The target was human UPF0696 protein C11orf68.

Target sequence: EDGFTAEHLAAEAMAADMDPWLVFDARTTPATELDAWLAKYPPSQVTRYGDPGSPNSEPVGWIAVYGQGYSPNSGDVQGLQAAWEALQTSGRPITPGTLRQLAITHHVLSGKWLMHLAPGFKLDHAWAGIARAVVEGQLQVAKVSPRAKEGGRQVICVYTDDFTDRLGVLEADSAIRAAGIKCLLTYKPDVYTYLGIYRANRWHLCPTLYESRFQLGGSARGSRVLDRANNVELT

Starting binder sequence: DPEEKEELIEKLIELIRRALERARRLAEEGRVDEAKWLMIKARIIAYIYAEMTGDPELVREVIREAVEILREIAEKTGDPKAEEALKLAEEKLKSVE

Co-folded model of the target and the binder:
Amino acid sequence: EDGFTAEHLAAEAMAADMDPWLVFDARTTPATELDAWLAKYPPSQVTRYGDPGSPNSEPVGWIAVYGQGYSPNSGDVQGLQAAWEALQTSGRPITPGTLRQLAITHHVLSGKWLMHLAPGFKLDHAWAGIARAVVEGQLQVAKVSPRAKEGGRQVICVYTDDFTDRLGVLEADSAIRAAGIKCLLTYKPDVYTYLGIYRANRWHLCPTLYESRFQLGGSARGSRVLDRANNVELT
Amino acid sequence: DPEEKEELIEKLIELIRRALERARRLAEEGRVDEAKWLMIKARIIAYIYAEMTGDPELVREVIREAVEILREIAEKTGDPKAEEALKLAEEKLKSVE
């Protein structure tokens, strides 16, 4: 099997984190300017490295929208990392409960709903809906990857501030569905990202905590959400 | 696939170097919080490396380099954020040695 796909994607994401971002910041930019910005920088046309014919002449790592109430609070990530390193040498078992407790102890509680879409109208439409939901206050912050070479799938990340607040995570899922998004969503707590834990890991941890599937007429929320860690349907 | 693994390992090492060099530059400009985030990212990348290879030594190297960067900045600027970060980083380094 191609056993390093997740690691390769993680490396690309880390590289993107270090390049410039295109940001619409509702805290400093009037909401009336959002539609023009979206039209200028559709994610299917913003290129990772500034290709000829794209709206950007420089590399772009991420395209992001910050809501009016966005207040960055990543918690004690350095303390989290130190505790993780100590835990690995302690001989104690490493389980999903262990990761949850580390996250709580260090207040590293954020997480994100993820969706993967091919470049084109569907991606640009989904992003525009998410961006509007962020500016209108139904969501807090979101980002989307720019177009990579050869039209590979791009990712939209919609952040929530506390993965242990199940109601808040489900409310974000509902806001995403209200924006007309029908694709599969997966939810990953940031604790896994900060500890470099991806699908293929020696502890057999599952970094995807929830899956959300669009469900027409089956739920008041418009989706069916599965807790992947406990294999339990929440809706 | 050993060839794919080798290429990814080289990419991870290069990303760590980029992150730490940029962290040093940002800290020299007084942008300590941004430098700390790049040190966090370098450490994440080192975790990925350690998982792929079974060898945690690169994690230790990243921690040592981060301590050196913070020490230099604390000495040059006296920035309380750099001094606090240095104290915590030095405590961590002692615990792994």

All structures and binding effects described here were predicted computationally, and none was measured.

## Mutant 1

The starting binder received Met39Leu + Ile63Met + Lys92Val. Met39 had no persistent target contact, Ile63 grazed target Glu85, and Lys92, in helix 4, lay against target Ala82 and formed a salt bridge with Glu85. The predicted effect was reduced binding, and the parent was kept. Val92 still touched both target residues but could not pair with the carboxylate. Its effect could not be separated from those of the other mutations.

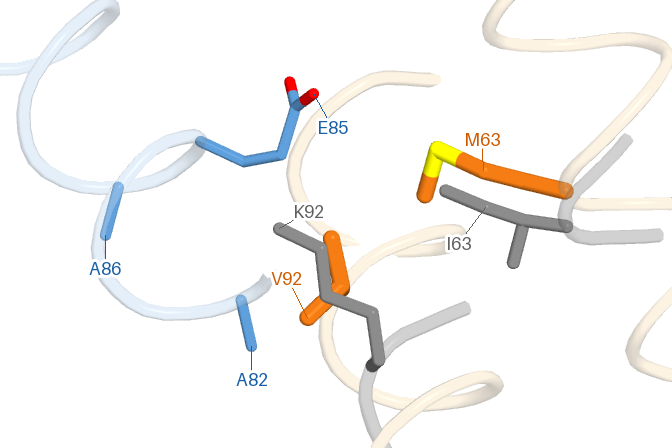
Lys92Val and Ile63Met near target Ala82, Glu85 and Ala86, with old side chains gray, new ones orange and target residues blue. Throughout, dashed lines are the polar contacts of just the one model drawn; the text goes by what most predictions agree on, which may be fewer bonds.

## Mutant 2

Met39Leu + Ile63Met changed the same two peripheral positions while leaving Lys92 in place. The pair was expected to weaken binding and was discarded. Neither new residue touched the target consistently, so the contacts offered little explanation.

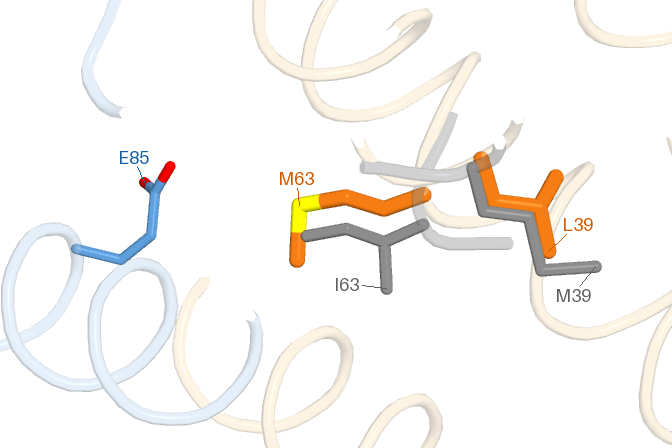
Ile63Met and Met39Leu, shown with target Glu85.

## Mutant 3

Lys41Ile + Glu51Trp replaced two charged residues in helix 2. Lys41 had formed a salt bridge with target Asp17, and Glu51 had engaged both the charge and the backbone of target Arg202. The swap gave a far weaker predicted binder and was dropped. Ile41 met target Met14 and Met18, while Trp51 contacted target Gln88, Arg202 and Trp203. These contacts apparently could not replace the two salt bridges, although neither mutation was tested alone.

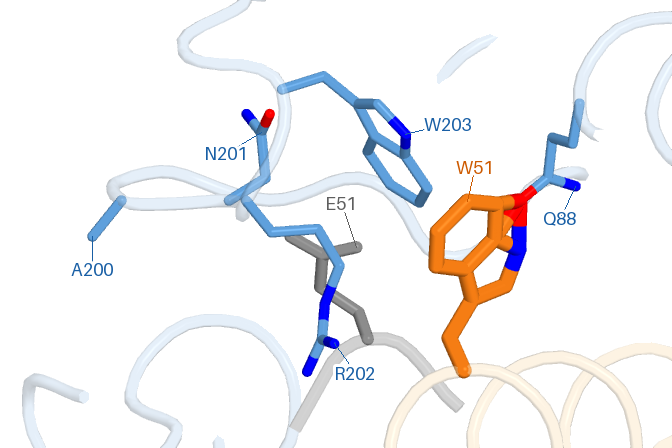
Glu51Trp near target Gln88, Ala200, Asn201, Arg202 and Trp203.

## Mutant 4

Leu15Ile + Ile44His + Tyr47Ala altered helices 1 and 2. On the target, Leu15 had covered Ala11 and Ala15, Ile44 had met Met14 and Tyr194, and Tyr47 had rested against Gln81, Trp84 and Leu195 while hydrogen-bonding to Glu85. The prediction was greatly reduced binding, and the parent stood. The mutant could not be placed reliably on the target. Adding polarity to a hydrophobic patch while removing an aromatic ring plausibly disrupted the interface.

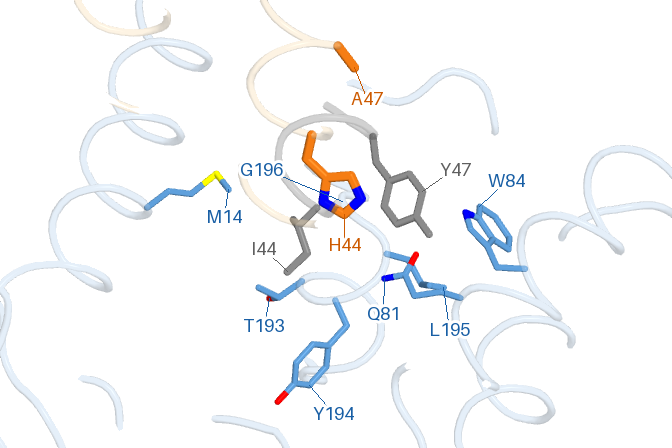
Ile44His and Tyr47Ala with target residues including Met14, Trp84, Tyr194 and Leu195.

## Mutant 5

Met39Leu + Ile63Met + Ala85Arg + Lys92Ala combined the earlier pair with two helix 4 mutations. Binder Ala85 had lacked a stable contact, whereas Lys92 had paired with target Glu85. The set was expected to strengthen binding, and this mutant became the parent. Arg85 lay along target Gln78 and hydrogen-bonded to it through its own backbone, Ala92 touched target Ala82, and Met63 reached target Glu85. Comparison with mutant 2 pointed to the helix 4 mutations jointly, perhaps because they let that helix settle closer.

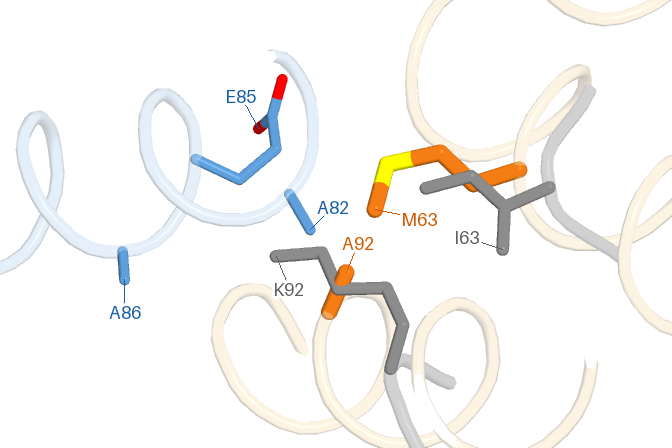
Lys92Ala and Ile63Met near target Ala82, Glu85 and Ala86.

## Mutant 6

Tyr47Asn removed the ring that spanned target Gln81, Trp84, Glu85 and Leu195. The modelled binder probably ended up weaker, and tyrosine was retained. Asn47 hydrogen-bonded to the backbone of target Leu195, but seemed too small to replace the ring's packing or reach Glu85.

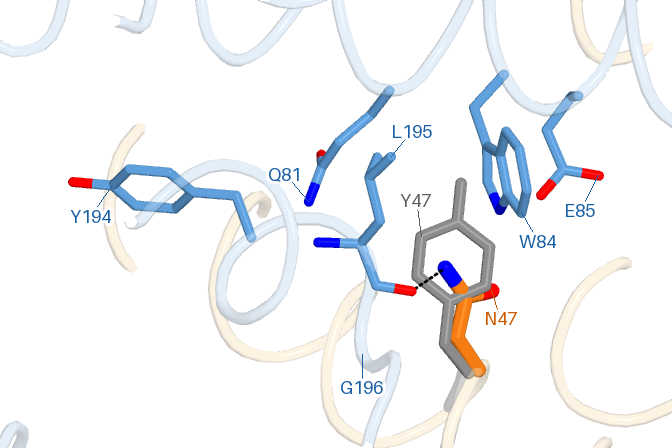
Tyr47Asn with target residues including Gln81, Trp84, Glu85 and Leu195.

## Mutant 7

Arg43Lys altered a helix 2 residue that touched target Gln81 and formed a salt bridge with Glu85. The predicted effect was enhanced binding, and the mutation was carried forward. Lys43 preserved both interactions and also packed against Glu85, while the backbone of binder Ser95 gained a hydrogen bond to target Thr89. The slimmer cation may have fitted this site better.

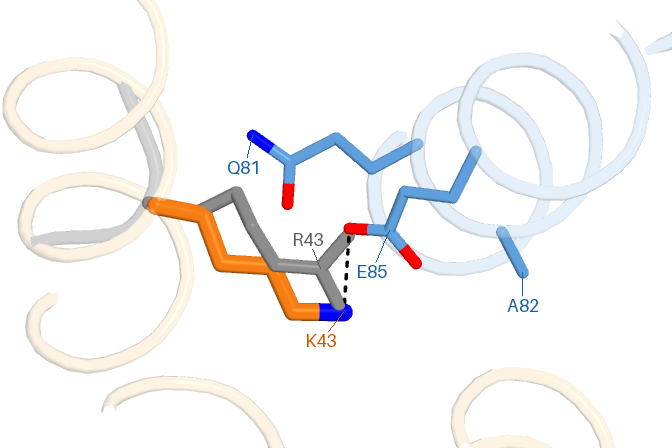
Arg43Lys near target Gln81, Ala82 and Glu85.

## Mutant 8

Lys43Arg + Met63Leu + Arg85Ala changed two residues contacting target Glu85 and, at binder position 85, one contacting target Gln78. Binding was expected to weaken slightly, so the parent remained. Arg43 kept the salt bridge, Leu63 only brushed Glu85, and Ala85 retained the backbone hydrogen bond. Binder Ser95 and Val96 lost contact with target Thr89, suggesting a looser fit at the end of helix 4.

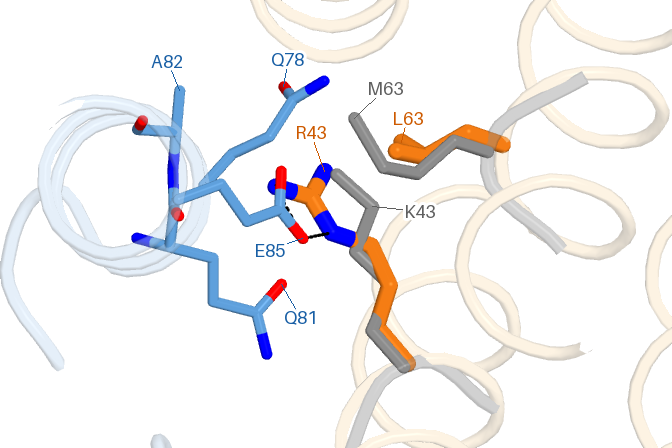
Lys43Arg and Met63Leu near target Gln78, Gln81, Ala82 and Glu85.

## Mutant 9

Lys43Arg + Arg85Ala + Ala92Leu repeated two of those mutations and enlarged the alanine facing target Ala82. The result was a much weaker predicted binder, which was set aside. Leu92 touched target Ala82 and Glu85, but Arg43 made no salt bridge, and binder Leu88 and Ser95 lost packing contacts. Given the milder result of mutant 8, the bulk of Leu92 may have pushed helix 4 away.

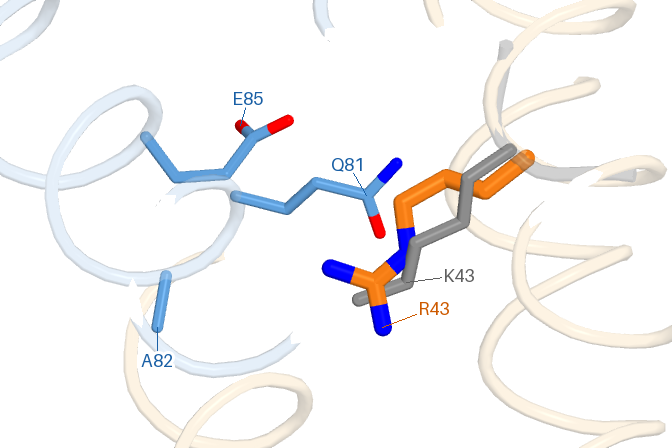
Lys43Arg near target Gln81, Ala82 and Glu85.

## Mutant 10

Arg85Ala + Leu88Ile + Ser95Ala lay entirely in helix 4. On the target, Arg85 had contacted Gln78, Leu88 had met Gln78 and Ala82, and Ser95 had engaged Ala86 and Thr89. The prediction was slightly enhanced binding, and this mutant became the parent. Ala85 kept the backbone hydrogen bond, Ile88 stayed against Gln78, and Ala95 made only glancing contact. Binder Ile40 gained packing against target Gln81, but no contact clearly explained the small gain.

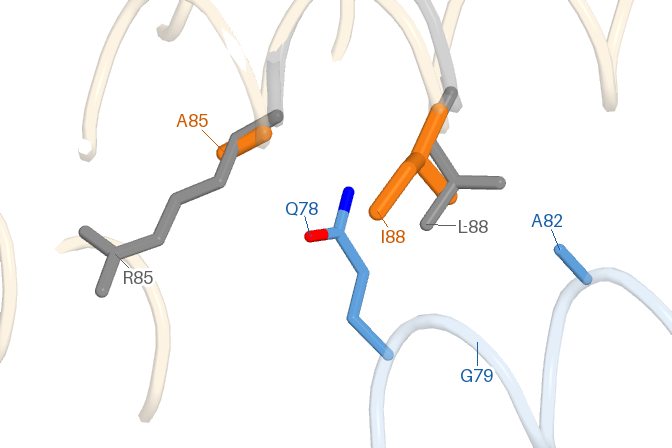
Leu88Ile and Arg85Ala near target Gln78, Gly79 and Ala82.

## Mutant 11

Lys43Met + Ile88Leu + Ala95Ser removed the charge paired with target Glu85 and restored the earlier residues facing target Gln78 and Ala86. The combination was expected to weaken binding greatly and was rejected. Leu88 touched target Gln78 and Gly79, and Ser95 met Ala86, but Met43 scarcely reached Gln81 or Glu85. The lost salt bridge was a likely contributor.

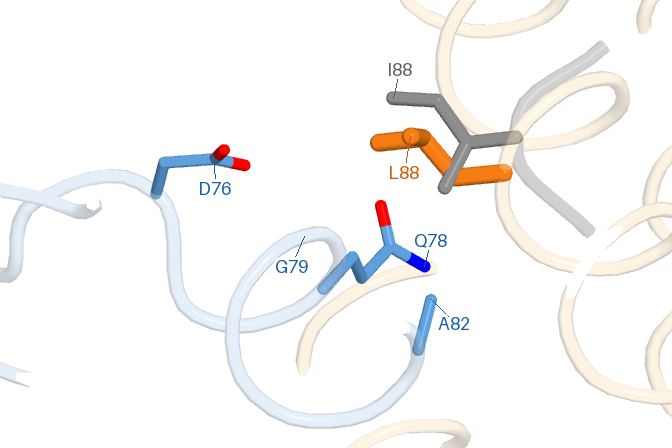
Ile88Leu near target Asp76, Gln78, Gly79 and Ala82.

## Mutant 12

Ile88Leu + Ala95Ser changed the same residues facing target Gln78 and Ala86, with Lys43 intact. The modelled binder ended up binding much like the parent, which was kept. Leu88 contacted target Gln78 and Ala82, and Ser95 rested on Ala86. This tolerance implicated Lys43Met in the large predicted loss of mutant 11.

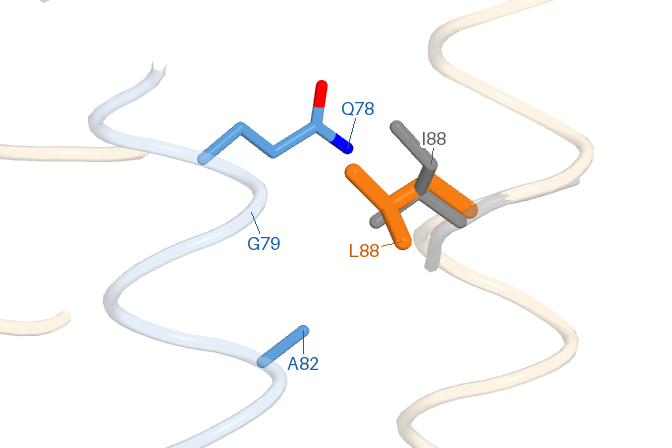
Ile88Leu near target Gln78, Gly79 and Ala82.

## Mutant 13

Lys43Leu + Ile88Leu + Ala95Ser combined that pair with a branched hydrophobic replacement for the lysine that engaged target Gln81 and Glu85. The predicted effect was reduced binding, leaving the parent unchanged. Leu43 still touched Gln81 but lost Glu85. Like methionine, leucine offered packing without charge, supporting the inference that this site favored a cation.

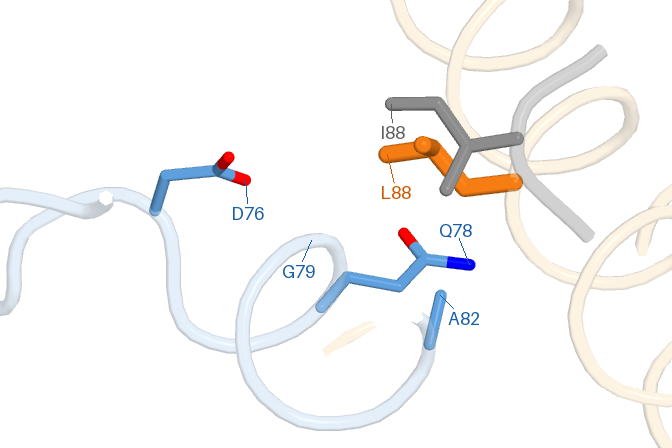
Ile88Leu shown with target Asp76, Gln78, Gly79 and Ala82.

## Mutant 14

Ile40Gln + Ile48His made two helix 2 positions more polar. Ile40 had covered target Val77 and Gln81, and Ile48 had lain against target Glu7 and Tyr198. Binding was expected to weaken greatly, and neither mutation was adopted. Gln40 shifted its packing to target Gln78, while His48 left Tyr198, touched target Glu7 and Ala10, and hydrogen-bonded to the Gly196 backbone. Binder Trp37 and Leu38 also lost contacts. The lost nonpolar packing probably outweighed the new hydrogen bond, though the mutations were not separated.

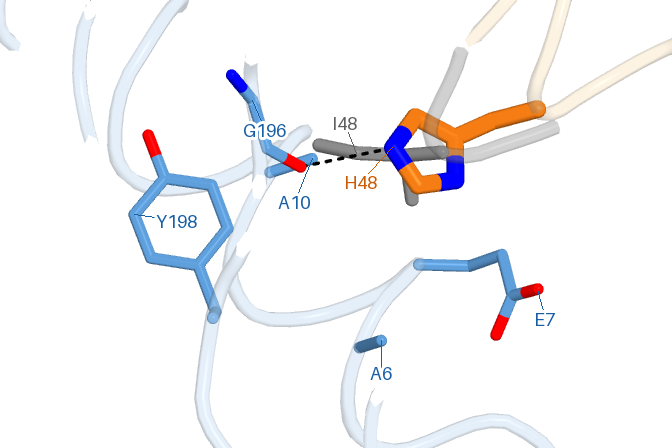
Ile48His near target Ala6, Glu7, Ala10, Gly196 and Tyr198.

## Final design and target preferences

Mutant 10 was the best design, with far stronger predicted binding than the start. Overall it carried Met39Leu + Arg43Lys + Ile63Met + Leu88Ile + Lys92Ala + Ser95Ala.

Final binder sequence: DPEEKEELIEKLIELIRRALERARRLAEEGRVDEAKWLLIKAKIIAYIYAEMTGDPELVREVMREAVEILREIAEKTGDPKAEEALKIAEEALKAVE

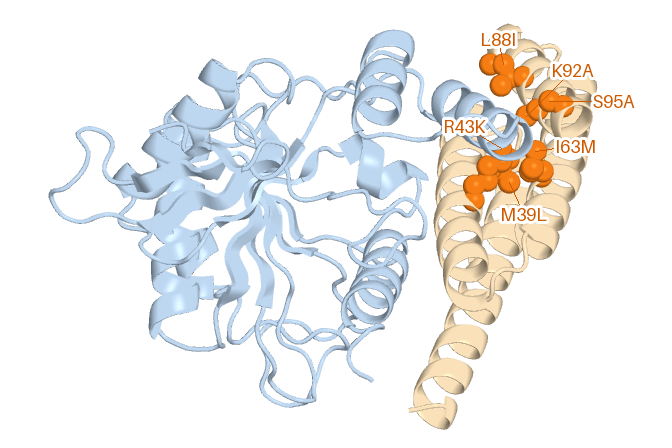
The final complex, with the target pale blue, the binder pale orange and side chains differing from the start as orange spheres.

The predictions favored an interface centered on binder helix 2, with aliphatic residues at 40, 44 and 48 against target Val77, Met14, Tyr194 and Tyr198, and probably tyrosine at 47. They also favored complementary charges around this core: Lys41, Lys43 and Glu51 opposite target Asp17, Glu85 and Arg202, respectively. Evidence was clearest at position 43, where lysine outperformed arginine, methionine and leucine; most other preferences rested on combined mutations.

In helix 4, the best predicted binders had a small residue at 92 facing target Ala82, and tolerated conservative changes at 88 and 95. The predictions argued against added hydrophobic bulk at 92, polar replacements in the helix 2 core, and trading that helix's salt bridges for hydrophobic contact.